Engineer: The target is a cupin type-2 domain-containing protein from the Terrabacteria group. The site combines strands rich in histidines and hydrophobic residues with neighbouring loops.

The target sequence: MQIDPHTPTTKNPPEQFTGDVWLDRIAFPRDPGQRMVVAKVRFAPGARTAWHSHAHGQTLHIAEGTAWVKSRGGPKVEAHAGQTLYCPPNEQHWHGASADSFMEHLAMLDNADDPATTTTWLEHVTDDEYLTG

The starting nanobody: EVQLVESGGGVVQPGRSLRLSCAASGFTVSDYFMHWVRQAPGKGLEWIGWIFGKGITFYNPSLKSLVTISRDDSTNTLYLQMNSLRAEDTAIYYCARDDANFYSFTLDYWGKGTLVTVSS

Backbone model:
């Protein structure tokens, strides 16, 4: 067992996010048979992902602030620190901070057999969609 | 166009050292997490380590004492130094680029690999 070295925080590129988002890598496949991916993700107020889906689903655990989350065809949902959200396989959704707070969550998911198919990114969420749900 | 080309593989005797190269084109290697990964015959992929930024490295703990990853930014080239090679280090060695999207661990571009065979 060893403590991982310090890794730099990454600023996410705008193709997959609106607003300012920072990511830290927590866990990733290191040995044969492993699939687990975990990131710590911090959103500035108003920042959010594009619409996307995960081949094997995604679990979000809210560590700080207030999250807004929406599945395609469903209502916008508000989640708070200490709550956990599960998005089933292939369900299109977005998530981000509320308009007036930073939000930080762990994102946990399994890589698909072909890692390139793990996440499918779709269109950006407009300000109108983000605010009205 | 993004390309990664590994070289430097071959047949080596146990206990010897070998340095592999990965020449990159179409992007700047220092802007990405760059990985070395290997696949022994009949086995799954085994992650070796990554390099990022100003030369920060992180290694698979089981290989840490045997390998060193380095980078030459003037030639846009990644290196893997392997020491005290054993028969079990026989594998195809790949370099790969991390897509920097932490919502999936995706190595979006791979080289074709270079074969290292450790035998007497």
């Amino acid at each position: 067992m060893q403590i991982d070295p310090h890794t730099p925080t990454t600023k996410n590129p705008p193709e997959q996010f609106t607003g300012d988002v920072w990511l830290d890598r927590i866990a990733f496949p290191r040995d044969p048979g492993q699939r687990m991916v975990v990131a710590k993700v911090r959103f500035a107020p108003g920042a959010r992902t594009a619409w996307h889906s995960h081949a094997h689903g995604q679990t979000l655990h809210i560590a700080e602030g207030t999250a807004w989350v929406k599945s395609r065809g469903g209502p916008k949902v508000e989640a708070h620190a200490g709550q956990t959200l599960y998005c089933p396989p292939n369900e299109q959704h977005w998530h981000g901070a509320s308009a007036d707070s930073f939000m930080e969550h762990l994102a946990m998911l399994d890589n698909a057999d072909d890692p390139a198919t793990t996440t499918t990114w779709l269109e950006h969420v407009t300000d109108d969609e983000y605010l009205t749900g | 166009e993004v390309q990664l080309v590994e070289s430097g593989g071959g047949v080596v005797q146990p206990g010897r050292s070998l340095r592999l190269s990965c020449a990159a084109s179409g992007f700047t290697v220092s802007d990405y997490f760059m990985h070395w990964v290997r696949q022994a015959p009949g086995k799954g992929l085994e992650w070796i380590g990554w390099i990022f930024g100003k030369g920060i490295t992180f290694y698979n703990p089981s290989l840490k004492s045997l390998v060193t990853i380095s980078r030459d930014d003037s030639t846009n080239t990644l290196y893997l130094q392997m020491n005290s090679l054993r028969a079990e280090d026989t594998a195809i060695y790949y370099c790969a680029r991390d897509d920097a999207n932490f919502y999936s661990f995706t190595l979006d571009y791979w080289g074709k690999g270079t074969l290292v065979t450790v035998s007497s």

Numbering runs sequentially along each chain, without an antibody scheme. How do they meet?

Analyst: All structures and binding outcomes here are computed, not measured. In the binder's CDR3 loop, Y103 lies among the target's histidines, F102 and F105 add hydrophobic packing, and D98 pairs with target R25. CDR2 covers the target's N-terminal stretch. Each trial is compared with the baseline, the best design so far.

Engineer: What does Y103I+F105S do in CDR3?

Analyst: Predicted affinity falls. Binder Y103 hydrogen-bonds to target H95 and H105, while F105 rests against target R25, F28 and P29. The variant has no reliable pose, so the cost of losing those rings is only an inference.

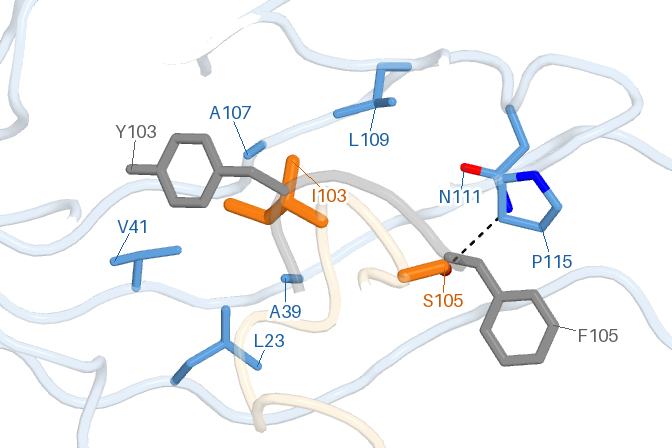
Y103I+F105S near target L109 and N111, with old side chains gray, new ones orange and target residues blue. The close-ups each come from a single predicted structure, whose polar contacts are dashed; some don't hold up in repeat predictions, and the text doesn't count them.

Engineer: And N101G, in the same loop?

Analyst: The modelled interface deteriorates. Glycine removes a side chain that touches target W121 and allows more backbone freedom, but this variant's placement is too uncertain to show a cause.

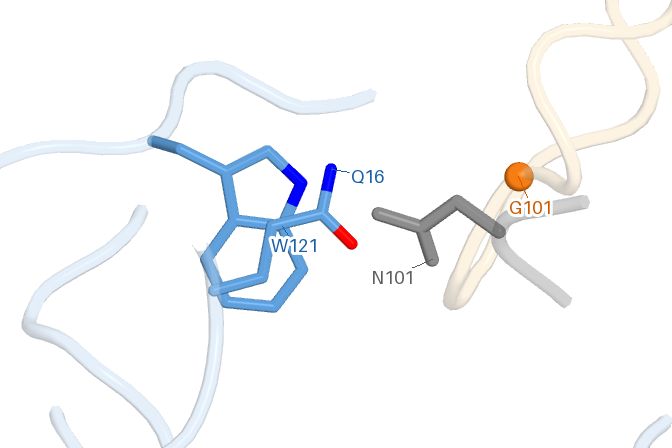
N101G beside target Q16 and W121.

Engineer: What about N101R+Y103L?

Analyst: Predicted affinity drops, so the start remains the baseline. No dependable pose emerges, although leucine clearly lacks the hydroxyl that tyrosine offers the target's histidines.

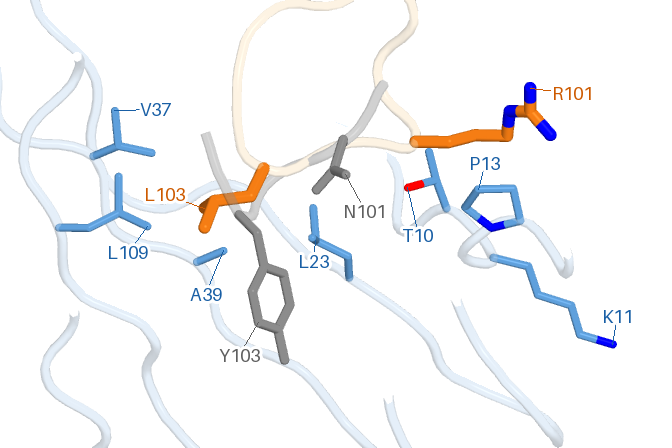
N101R+Y103L with target P13, L23 and L109.

Engineer: How does S104Q fare, also in CDR3?

Analyst: The modelled interface improves, and Q104 joins the baseline. Like serine, glutamine touches target T118, but it adds a hydrogen bond to the backbone of target T119. Its longer reach probably helps, even though binder T106 loses its bond to target P115.

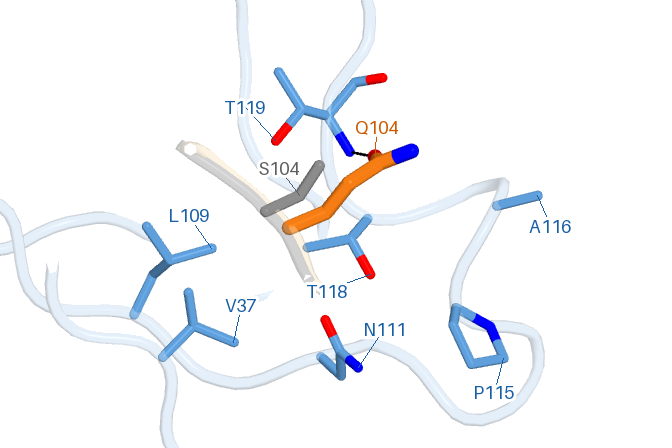
S104Q near target T118 and T119.

Engineer: Next is K54D+T106Y, in CDR2 and CDR3.

Analyst: Predicted affinity rises, and both replacements carry forward. Binder position 54 makes no lasting target contact either way, while tyrosine, like threonine, lies against target P115 and A116. A ring may cover proline better, but the charge reversal at 54 could also contribute.

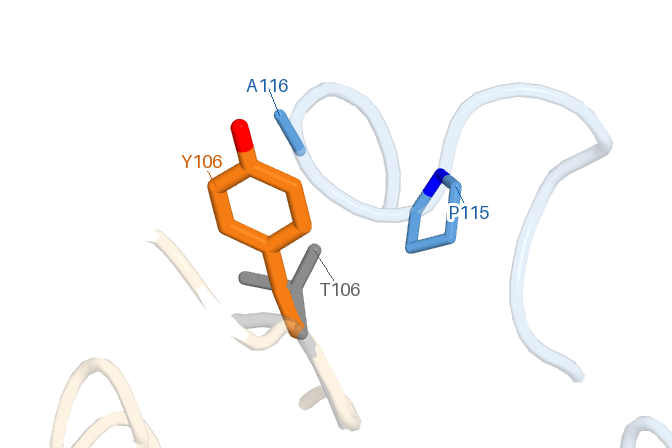
T106Y beside target P115 and A116.

Engineer: What happens with Q104S+F105M?

Analyst: This pair lowers predicted affinity. Serine gives up the hydrogen bond to target T119. Methionine keeps target F28 and P29 but loses R25, whose flat charged group may suit an aromatic neighbour. Either loss could matter.

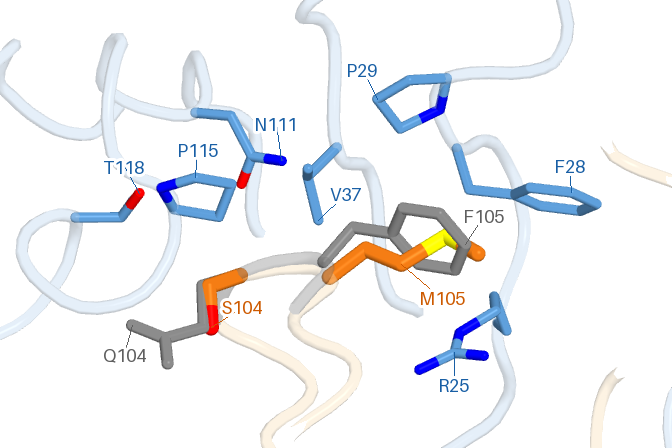
Q104S+F105M with target R25, F28, P29 and T118.

Engineer: And F58N in CDR2, combined as F58N+Y106T?

Analyst: Predicted affinity is about level, and the baseline stays. Asparagine retains target P5 but loses D4, while threonine regains its hydrogen bond to the backbone of target P115. The effects may offset each other or both be small.

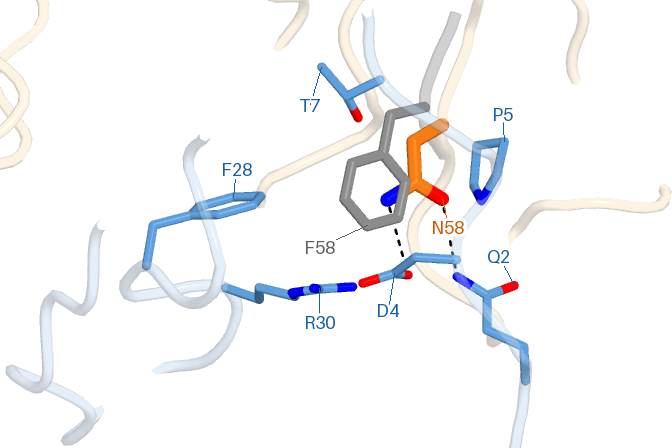
F58N near target D4 and P5.

Engineer: What about F102T+Y106T?

Analyst: The modelled interface deteriorates sharply. In the baseline, F102 spreads across target T10, L23, D24, R25 and A39, and Y106 covers target P115 and A116. Smaller side chains might leave these surfaces bare, but the variant cannot be placed with confidence.

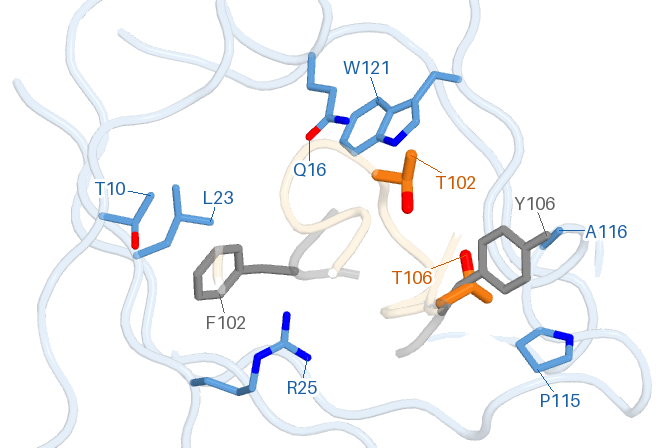
F102T+Y106T laid onto the baseline pose, near target L23, R25 and P115.

Engineer: How does Y103M+F105S compare?

Analyst: Predicted affinity falls steeply. Methionine still touches target H95 and W121, but the hydrogen bonds to target H95 and T119 disappear. Serine abandons target R25, F28 and P29. The binder shifts, with its Y106 moving onto target F28 and P29, which suggests the original rings together help set its position.

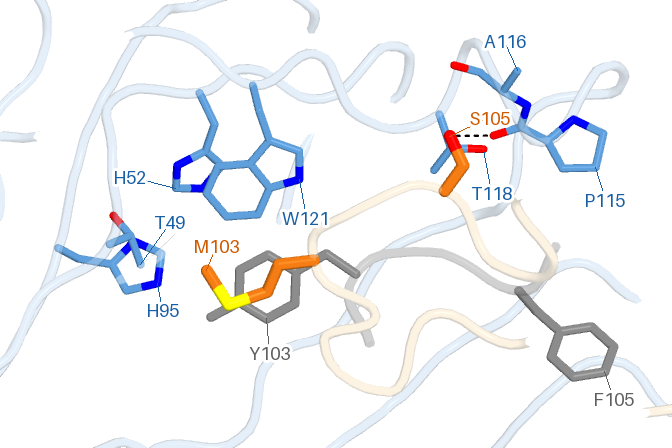
Y103M+F105S with target H95, T118 and W121.

Engineer: And F102T+Y103L?

Analyst: The modelled interface deteriorates. Of phenylalanine's partners, threonine keeps only target L23 and R25. Leucine retains target W121 and the backbone bond to T119, but misses the histidines. Reduced coverage at both positions is a plausible cause.

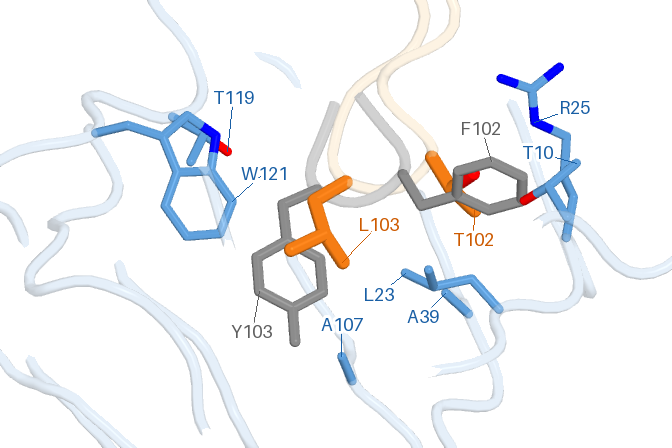
F102T+Y103L near target L23, R25, T119 and W121.

Engineer: What comes of N101R+Q104S?

Analyst: A fall in predicted affinity. In this baseline, N101 both touches and hydrogen-bonds to target W121, whereas arginine only grazes target Q16 and R25. Serine again loses the bond to target T119, and binder F102 sheds some packing, so the cost may be spread along the loop.

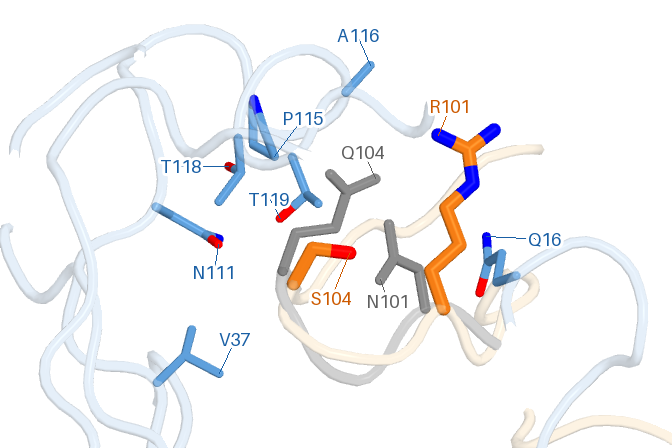
N101R+Q104S with target Q16, T118 and T119.

Engineer: What does N101R+Y103L do on the current baseline?

Analyst: Predicted affinity drops a long way. Arginine leaves target W121 for N12 and P13. Leucine settles against hydrophobic target residues V37, A39, A107 and L109, away from the histidines. Binder W50 also loses target T7 and P8, so the disturbance appears to reach CDR2.

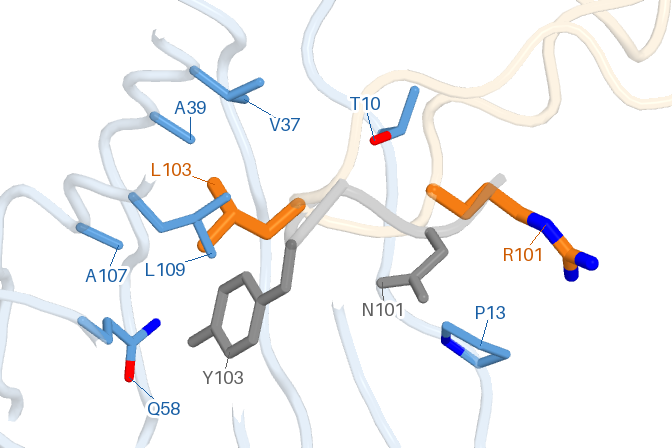
N101R+Y103L near target P13, V37, A107 and L109.

Engineer: And D98T alone, near the start of CDR3?

Analyst: The modelled interface deteriorates severely. Aspartate forms a salt bridge with target R25, which neutral threonine scarcely reaches. Binder Q104 gains a backbone hydrogen bond to that arginine, apparently a poor substitute. As a lone replacement, this is good evidence that the charge pair matters.

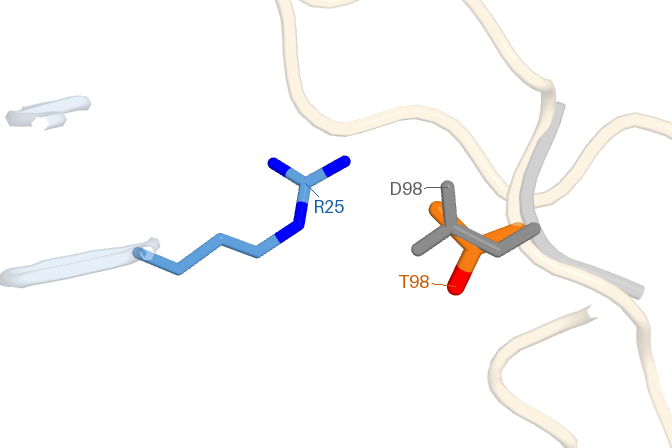
D98T beside target R25.

Engineer: How about N101R+F102T?

Analyst: Predicted affinity hardly moves, and the baseline stands. Arginine loses target W121, but threonine finds hydrogen bonds to target N12 and Q16 and rests against F17 and L23. Binder Y103 also bonds to target H105 again. These polar contacts may compensate, so a ring at 102 is not always needed.

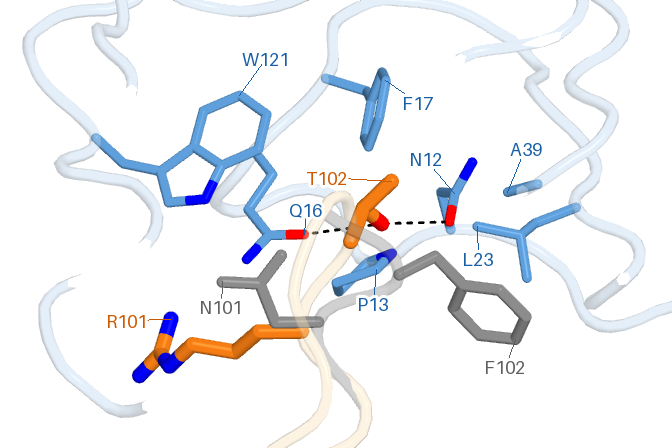
N101R+F102T with target N12, Q16, F17 and W121.

Engineer: What does I56L+D98E do?

Analyst: The modelled interface holds steady, and neither replacement is kept. In CDR2, leucine touches target P8 as isoleucine does. Glutamate preserves the salt bridge to target R25, suggesting that charge matters more there than exact length.

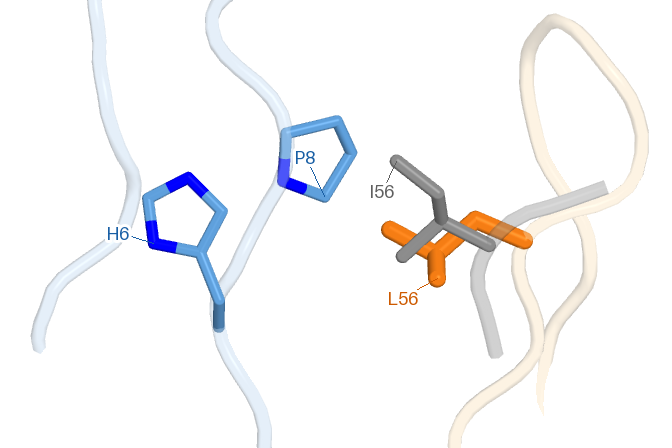
I56L near target H6 and P8.

Engineer: And Y103D+F105Y?

Analyst: Predicted affinity declines. Tyrosine at 105 reproduces phenylalanine's contacts. Aspartate at 103 keeps target H54, T119 and W121 but loses H52, A107 and the bond to H95. A short, charged side chain in this partly hydrophobic setting is the likelier problem, though the pair does not isolate it.

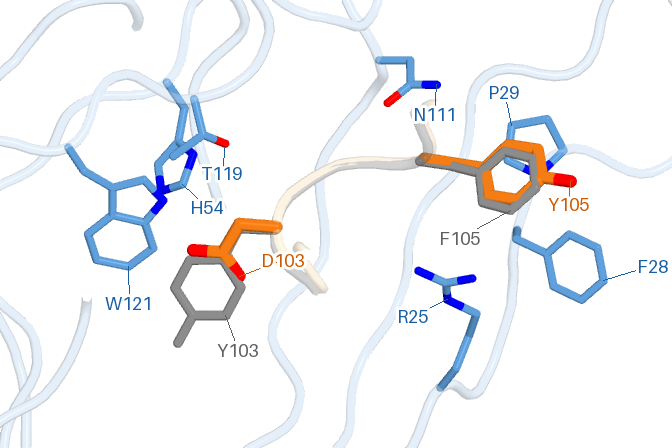
Y103D+F105Y with target F28, H54, T119 and W121.

Engineer: What about F52L+N101F, spanning CDR2 and CDR3?

Analyst: There is a large fall in predicted affinity. Leucine keeps target P8 but loses T10, and the new phenylalanine lies on target P13, F17 and L23 instead of W121. Binder F33, W50 and I56 all lose target P8, so the new packing may come at the expense of the N-terminal contacts.

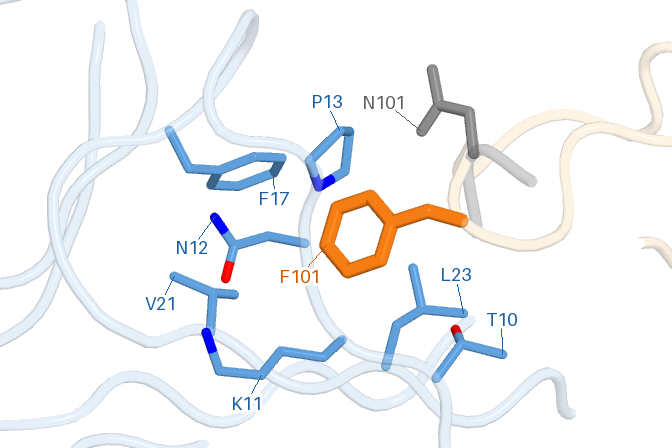
N101F near target P13, F17 and L23, with the old binder laid onto the new pose.

Engineer: And F58I+N101G?

Analyst: The modelled interface improves, making this the baseline. Isoleucine keeps target D4 and P5, while glycine gives up target W121 and has no stable partner. Elsewhere, binder F33 trades target P8 for T7 and T10, and binder W50 gains target F28. Glycine may let the loop resettle, but alone it lowers the starting design's predicted affinity. The gain could therefore depend on F58I or on the replacements already carried forward.

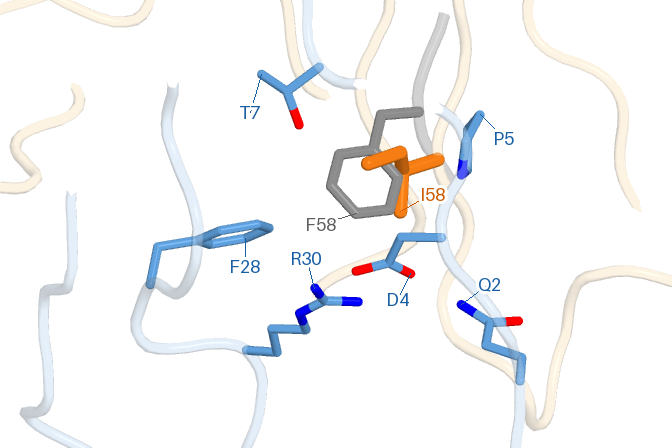
F58I near target D4, P5 and F28.

Engineer: Which design ranks highest overall?

Analyst: The one carrying K54D+F58I+N101G+S104Q+T106Y. Its predicted affinity is far above the start's, and its interface is modelled with confidence.

Its sequence: EVQLVESGGGVVQPGRSLRLSCAASGFTVSDYFMHWVRQAPGKGLEWIGWIFGDGITIYNPSLKSLVTISRDDSTNTLYLQMNSLRAEDTAIYYCARDDAGFYQFYLDYWGKGTLVTVSS

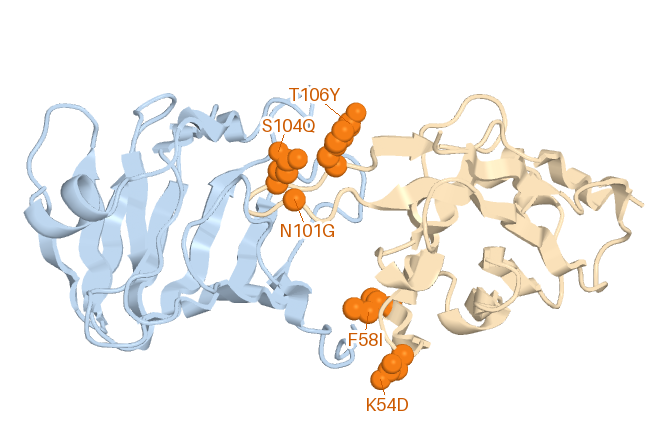
The final complex, with the target pale blue, the binder pale orange and side chains that differ from the start as orange spheres.

Engineer: What does this target want from a binder?

Analyst: The predictions favor an acidic side chain at binder position 98, aspartate or glutamate, to pair with target R25. They favor tyrosine at 103, whose ring meets hydrophobic residues while its hydroxyl bonds to target H95 and H105, and an aromatic residue at 105 against target R25, F28 and P29. Every trial replacing Y103 or F105 lowers predicted affinity, although neither is ever changed alone.

Around that core, glutamine is preferred to serine at binder position 104, even though its bond to target T119 is absent from the final model. Binder F102 supplies broad packing, but threonine can serve where it finds polar partners. Binder F33, W47, W50, F52, I56 and I58 provide hydrophobic cover for the target's N-terminal stretch and F28. The support for binder D54, I58, G101 and Y106 comes only from pairs.

The predictions argue against neutralizing position 98, stripping the rings from 103 and 105, or combining a bulky ring at 101 with a smaller residue at 52.